Side-chain changes in a minibinder designed against a bacterial cupin

The target is a bacterial Cupin 2 conserved barrel domain-containing protein, of which the sequence used here may be a single domain. The site combines several strands with the loops around them.

Target sequence: MQITRIFTGEDGQSHFEELEIPSTDLGPPRGEISSSVTSTSSFFRTTHTEGDDDVYDYHCAPQRQFVIHLSGSVEIEIGDGTTRRFGVGDILLADDTTGQGHISRGVETPRRQVFIVVPPDLDLESWRK

Starting minibinder, 68 residues: SQEEVMAALRREARAHLRLKRQYAGSPASREEFERRHGTEQELFARVRRILARHGIPEEYFYDVFPPV

The predicted pose of the binder on its target:
């Protein structure tokens, strides 16, 4: 399972990396299932803000969490001006809990999202390519 | 009241992020900012404690800080 992680580098800046959650092919009809990922809680969000009002200046992720869009999309900007867009079908692991953080801008709004909080000690080593 | 507490927390968070923006542009500036004003994680923890102390549901943290 392909995911994008945003994380804080040694420079105090956010960076993007591509990870892959290991999966097992169970064949038809069950398909492919990822390794289990421990979570502690989840919450859902619908924005009521559209257009230019759906912008949040530099901030950190409040905790390590998956961010998955059910509808709409966001653009994330990091300190060097690089931008990435996340919409339906994309999986973001928001992991830049320190440093400068990132800017978020709603692109397709309103956004419907699920946030899946993971433990502080989640080990990503097996997800690295 | 809950609304008075929330209004105060929103003002404090806005002020912190505004100051952080003034230090944007270098690692040394960010380290100096955090030395003077604390880290964002310290602010998050303080806001969560204030919500808990006043019996305000934890979801109101996201009224102060966006989840992404």
């Amino acid at each position: 399972m392909q995911i994008t992680r945003i994380f804080t580098g040694e420079d105090g800046q956010s960076h993007f990396e591509e990870l892959e959650i290991p999966s097992t092919d169970l064949g038809p009809p069950r398909g492919e299932i990822s390794s289990s990922v421990t979570s502690t809680s989840s919450f859902f969000r619908t924005t009521h803000t559209e257009g230019d009002d759906d912008v949040y200046d530099y901030h950190c992720a409040p905790q390590r969490q998956f961010v998955i869009h059910l509808s709409g999309s966001v653009e994330i900007e990091i300190g060097d001006g690089t931008t990435r867009r996340f919409g339906v079908g994309d999986i973001l692991l928001a992991d830049d809990t320190t440093g400068q953080g990132h800017i978020s801008r709603g692109v397709e709004t309103p956004r419907r999202q699920v946030f899946i909080v993971v433990p502080p000690d989640l080990d990503l080593e097996s997800w690295r390519k | 009241s809950q609304e008075e507490v929330m209004a105060a927390l929103r003002r404090e968070a806005r002020a912190h992020l505004r100051l952080k923006r003034q230090y944007a542009g270098s690692p040394a500036s960010r380290e100096e900012f955090e030395r003077r004003h604390g880290t964002e994680q310290e602010l998050f923890a303080r806001v969560r404690r204030i919500l808990a102390r006043h019996g305000i549901p934890e979801e109101y943290f996201y009224d102060v800080f966006p989840p992404v």

The target's strands contribute F43, R45, Q65, V67, S104 and F115, among others, and its loops include E10–D11, Y56–Q63 and much of T97–H102. The starting binder meets the loops mainly through its four helices, while its tail, P66–V68, reaches the strands. Every structure and outcome described here is computed, and none rests on a binding measurement.

Each variant is compared with the parent, the best design up to that point. Below, residues belong to the binder unless assigned to the target.

1. L17Y, K20R, P27I and F44Q together give a poorer predicted binder, so the starting design remains the parent. Y17 gains packing on target H59 and C60, but R20 lacks the lysine's hydrogen bonds to the backbone of target G99 and Q100. Q44 exchanges aromatic packing on target C60 and P62 for a backbone hydrogen bond, and I27 loses a glancing contact with target D11. The losses may outweigh the gains, though no single change can be blamed.

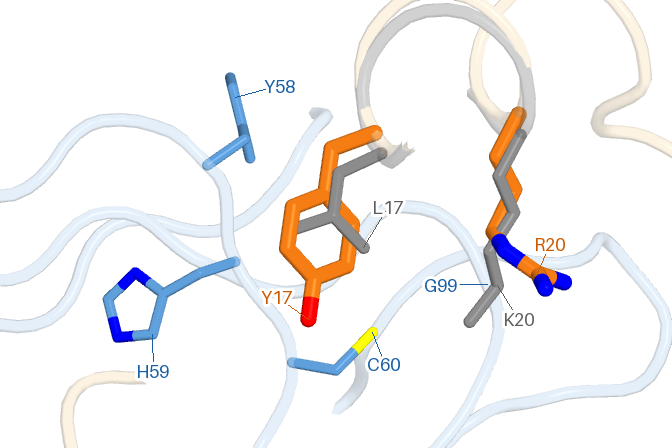
K20R and L17Y near target Y58, H59, C60 and G99, with the old binder laid onto the new pose, old side chains gray, new ones orange and target residues blue. Dashes in these pictures mark polar contacts in a single prediction; the description keeps to bonds found in a majority of the models.

2. R30L yields a better predicted binder and becomes the parent. On helix 2, the arginine hydrogen bonds to the backbone of target D11 and lies against target G12 and Q13, whereas leucine keeps only the contact with that glycine. The contacts alone do not explain the gain; a compact nonpolar side chain may cost less to hold in place than a flexible, charged one.

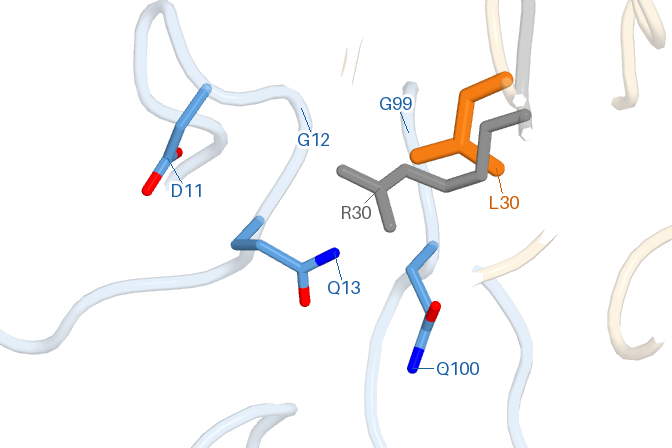
R30L beside target D11, G12, Q13, G99 and Q100.

3. With L30R and E42A, the design is a poorer predicted binder and is set aside. The restored arginine bonds to the backbone of target D11 again and touches target G12 and G99. Position 42 has no lasting contact in either form, so undoing the previous change is the likelier cause.

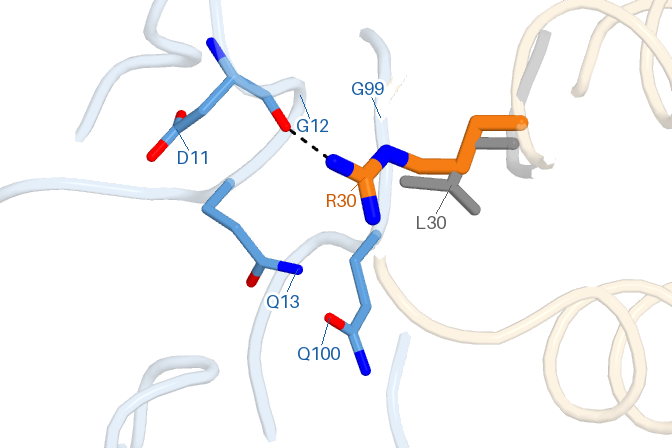
L30R with target D11, G12, Q13, G99 and Q100.

4. Pairing L17A with R48I produces a poorer predicted binder, and neither is kept. Position 17 only grazes target Y58 before and after, but isoleucine cannot make the hydrogen bond from R48, on helix 3, to target Q63. Q41 also loses its bond to the backbone of target A61. Weaker anchoring to this loop is a plausible cause, although the two changes are not separated.

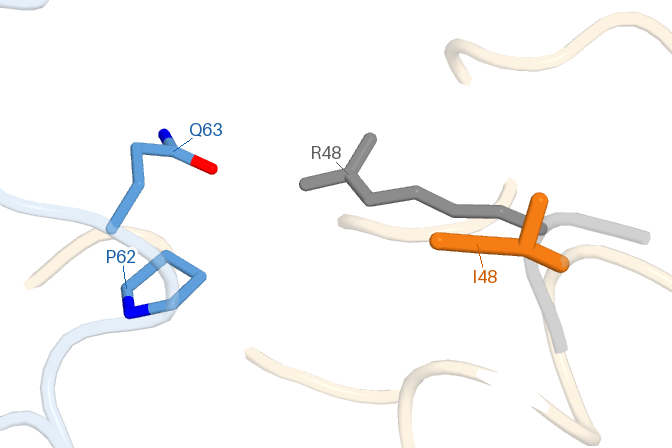
R48I next to target P62 and Q63.

5. K20Y with Q41F makes a far poorer predicted binder, which is discarded. In the parent, K20 hydrogen bonds to the backbone of target G99 and Q100, and Q41 to that of target A61 and T97. The variant cannot be placed reliably on the target, so its contacts are unknown. Bulky rings probably substitute badly for side chains that bond to loop backbone.

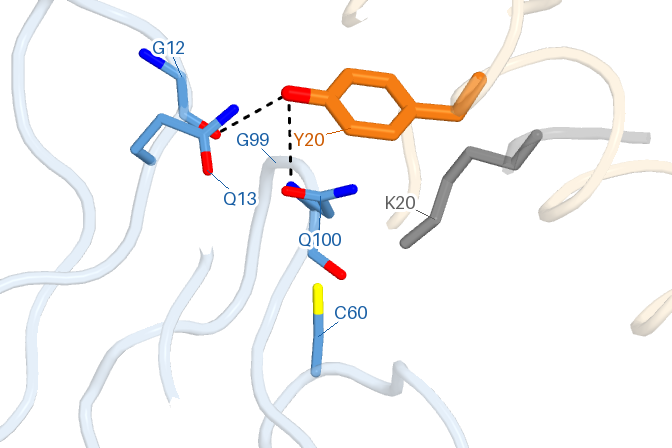
K20Y shown with target G12, Q13, C60, G99 and Q100.

6. The combination of A8E, L17Y, P27N and E40D is a better predicted binder, and all four changes pass into the parent. Y17, on helix 1, rests against target Y58 and H59, a surface the leucine scarcely reaches. D40 retains the glutamate's packing and backbone hydrogen bond at target C60 with a shorter side chain, N27 stays against target D11, and E8 makes no stable contact. The added aromatic packing may help, but its share is not isolated.

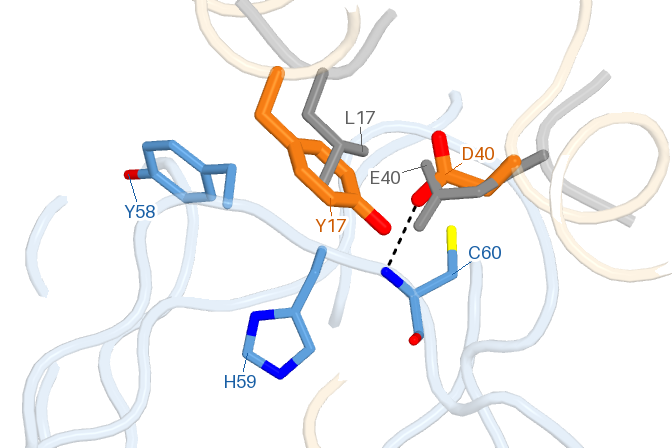
E40D and L17Y alongside target Y58, H59 and C60.

7. R21S alone gives a poorer predicted binder and is dropped. The arginine, on helix 1, forms a salt bridge with target D57 and lies along target D57 and Y58. Serine is short and neutral and hardly reaches the aspartate, which suggests that this position needs length and positive charge.

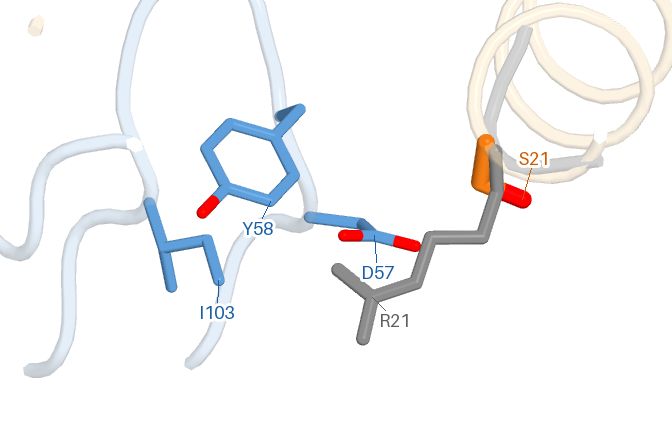
R21S near target D57, Y58 and I103.

8. After Q22E, predicted binding is essentially unchanged, and the parent stands. Neither side chain holds a contact with the target, so the added charge appears to matter little, even though nearby A24 now touches target Y58.

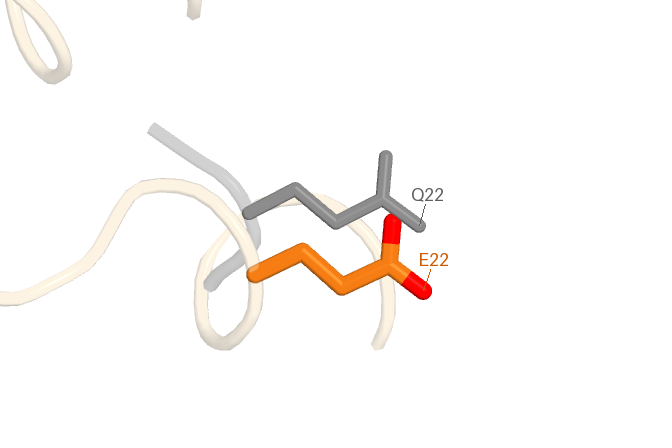
Q22E, with no target residue close enough to be drawn.

9. R48L results in a far poorer predicted binder and is not retained. Leucine leaves the target untouched, removing the hydrogen bond to target Q63, and Q41 again loses its bond to the backbone of target A61. This single change reproduces two losses seen in variant 4 and suggests that R48 helps seat helix 3 along the loop.

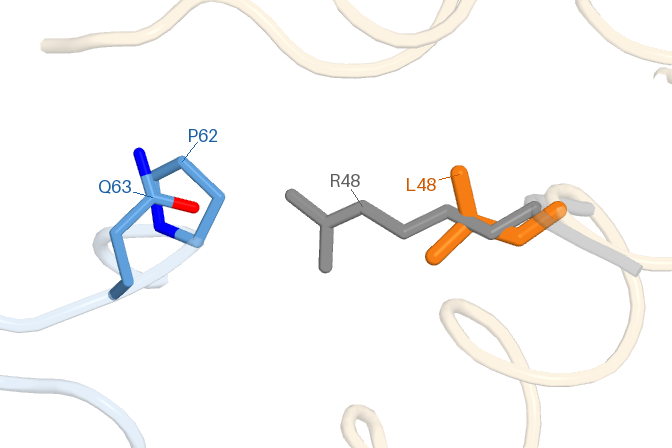
R48L beside target P62 and Q63.

10. Combining L30A, F44M, F61V and P67A gives a far poorer predicted binder, leaving the parent in place. M44 still lies against target P62, but the smaller A30 and V61 lose their contacts. A67 gives up the proline's packing on target F43 and R45, and neighbouring V68 loses its backbone hydrogen bonds to target H59 and S104. Losing nonpolar surface in several places at once probably accounts for the size of the drop.

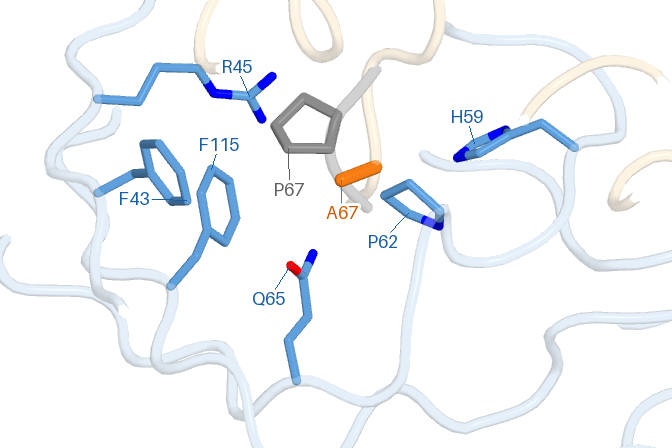
P67A among target F43, R45, H59, P62, Q65 and F115.

11. V68Y is neither a better nor a poorer predicted binder, and valine stays. The tyrosine keeps the packing on target V67 and F115 and extends it to target V74 and S104, while its backbone bonds to target H102 in place of H59 and S104. There seems to be room for a larger terminal residue, with no net reward for filling it.

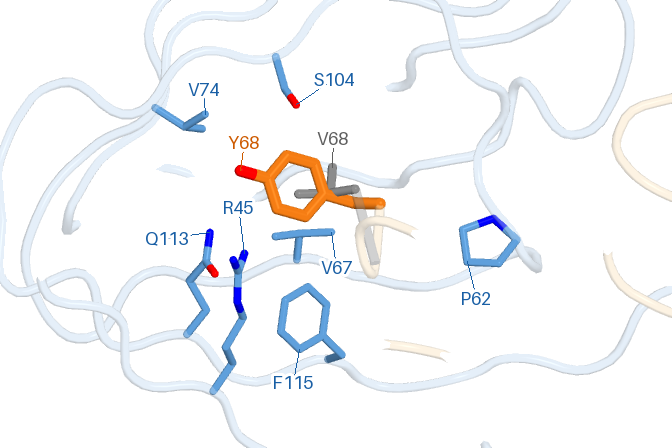
V68Y with target residues including V67, V74, S104 and F115.

12. L9A with L30R leaves predicted binding about level with the parent, and neither is adopted. Position 9 stays out of the interface. R30 now matches the leucine's packing on target G12, G99 and Q100 and adds hydrogen bonds to the backbone of target D11 and G12. This fuller fit may be why arginine is tolerated here but not in variant 3, although an effect of L9A cannot be excluded.

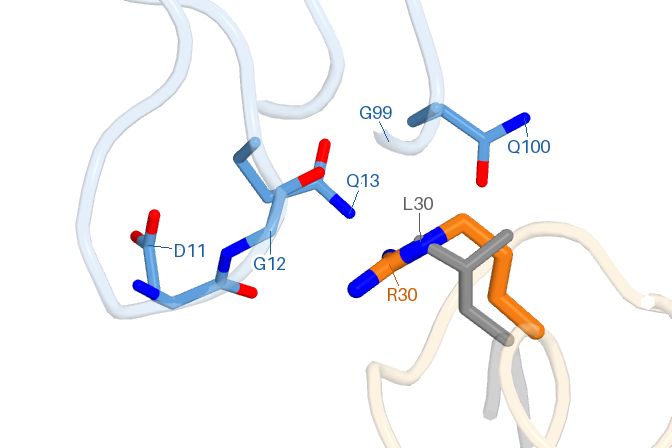
L30R near target D11, G12, Q13, G99 and Q100.

13. N27F makes the design a poorer predicted binder, so asparagine is kept. The ring, on helix 2, maintains contact with target D11 and adds target G12, so lost contacts do not explain the result. A large hydrophobic group may be ill suited to a place beside an acidic loop that favors hydration.

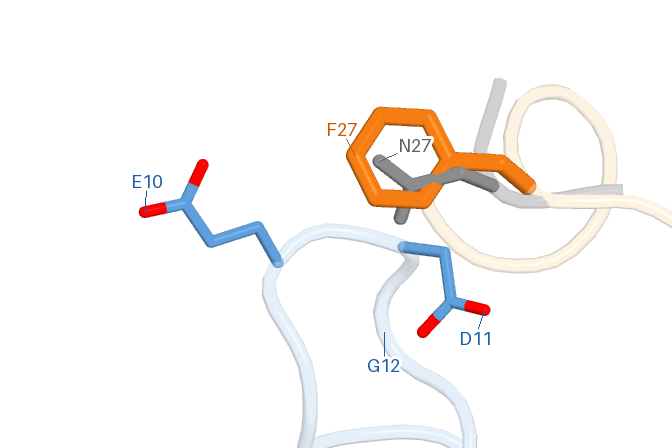
N27F beside target E10, D11 and G12.

14. The variant carrying K20N, D40W, Q41N and F44Y is a far poorer predicted binder and goes no further. N20 bonds to the backbone of target Y58 instead of G99 and Q100, and N41 keeps the bond to target T97 but not those to target A61 and P62. W40 spreads over target Y58–C60 without the aspartate's backbone hydrogen bond, although Y44 supplies one to target C60. The asparagines may be too short to preserve the parent's network, but the four effects cannot be separated.

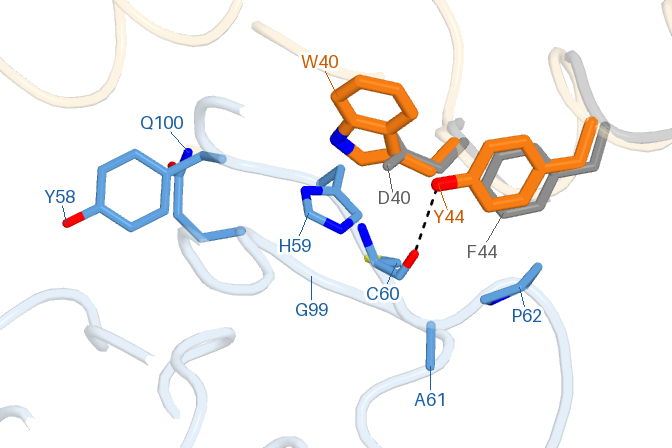
D40W and F44Y with target Y58–P62, G99 and Q100.

15. K20L and L30N lead to a far poorer predicted binder, and the parent is unchanged. L20 touches target G99 and Q100, but its side chain cannot hydrogen bond to them, and N30 has no stable contact. D40 also shifts from target C60 to G99. The pair suggests that this loop favors a hydrogen bond donor at position 20 and packing from position 30.

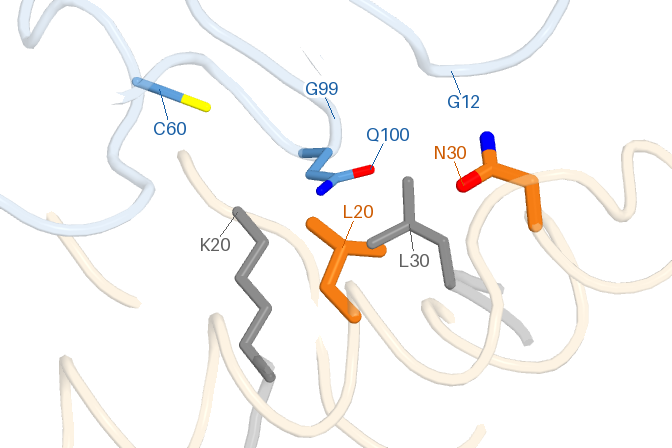
K20L and L30N near target G12, C60, G99 and Q100.

16. Together, R21K, R48D, F61Y and P67A make a poorer predicted binder, and none is carried forward. K21 preserves the salt bridge to target D57, and Y61 the packing on target P62. D48 loses the bond to target Q63, while A67 keeps its backbone bond to target Q65 but no longer covers target F43 and R45. The latter two changes are therefore the more likely liabilities.

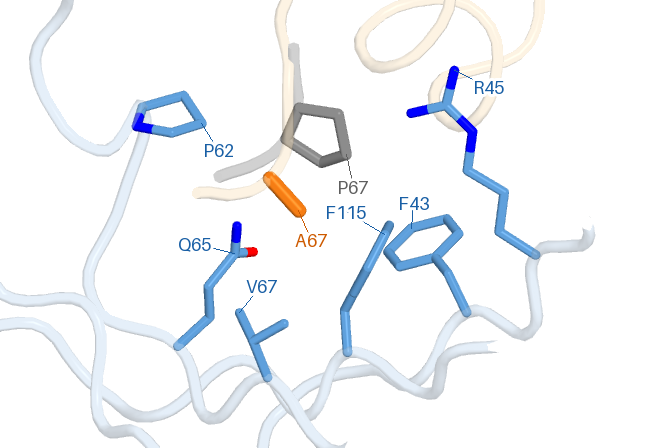
P67A with target F43, R45, P62, Q65, V67 and F115.

17. V68N has no clear effect on predicted binding and is not taken up. Asparagine gives up contact with target V67 but stays against target F115 and hydrogen bonds to target R45, while its backbone bonds to target H59 and H102. As with V68Y, one set of interactions appears to compensate for another.

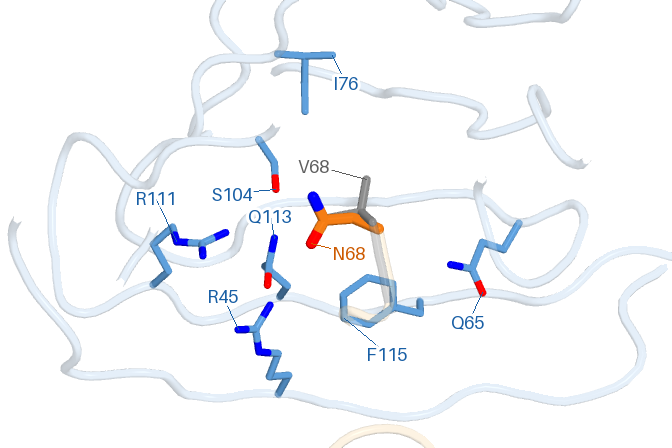
V68N among target residues including R45, Q65, S104 and F115.

18. H16Y with Y17F gives a better predicted binder, which becomes the parent. Position 16 has no persistent contact in either form. F17 remains against target H59 but leaves target Y58, which A24 now touches. These small differences do not clearly explain the gain; helix 1 may sit more favorably, through either change or both.

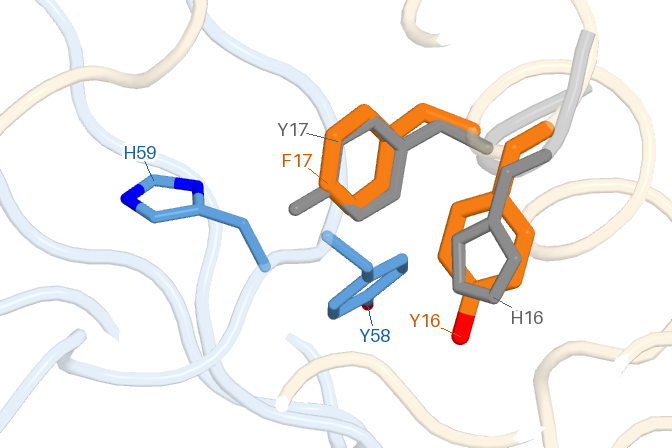
Y17F and H16Y with target Y58 and H59.

19. Introducing L30H and P66H produces a poorer predicted binder, and the parent is retained. H30 hydrogen bonds to the backbone of target G99 and Q100 but leaves target G12, and K20 loses its own bond to target G99. H66 keeps the proline's contact with target Y56 but not with target H59. Competition between H30 and K20, or looser packing of the tail, could be responsible.

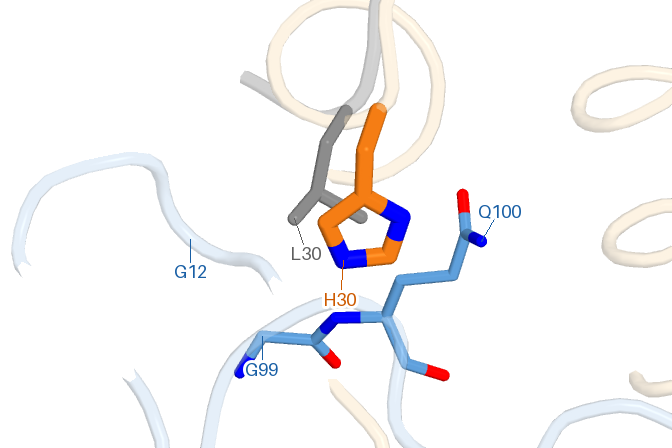
L30H beside target G12, G99 and Q100.

The best design overall is variant 18, a far better predicted binder than the starting design, with a confidently modelled interface. It differs from the start by A8E, H16Y, L17F, P27N, R30L and E40D.

Final sequence: SQEEVMAELRREARAYFRLKRQYAGSNASLEEFERRHGTDQELFARVRRILARHGIPEEYFYDVFPPV

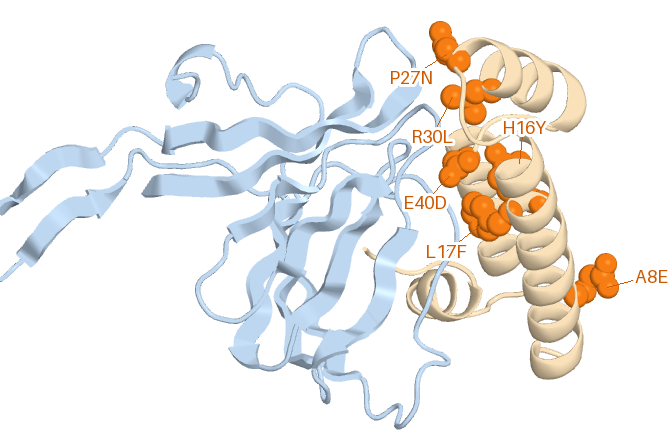
The whole final complex, with the target pale blue, the binder pale orange and the side chains that differ from the start as orange spheres.

The predictions favor a binder that holds the target's loops with polar side chains of sufficient reach. Single changes support R48, which hydrogen bonds to target Q63, and a long, positive residue at position 21, opposite target D57. Combined changes point to K20, which bonds to the backbone of target G99 and Q100, and Q41, which bonds to that of target A61 and T97. An acidic residue at position 40 maintains a further bond to the backbone of target C60.

Around these anchors, the favored packing comes from an aromatic residue at position 17 on target H59, leucine at position 30 on target G12, G99 and Q100, and F44 and F61 on target P62. Y62, which is never varied, contacts target F43 and Q63. In the tail, P66 meets target Y56 and H59, and P67 covers target F43, R45 and F115. Most of these packing preferences are inferred from combined changes. Position 68 accepts valine, tyrosine or asparagine about equally, and arginine can serve at position 30 in some settings.

The predictions disfavor aliphatic residues at position 48, serine at 21 and phenylalanine at 27, as well as combinations that replace K20 or Q41 or shrink L30 or P67. An added contact or hydrogen bond does not by itself make a better predicted binder, particularly when an existing anchor is lost alongside it.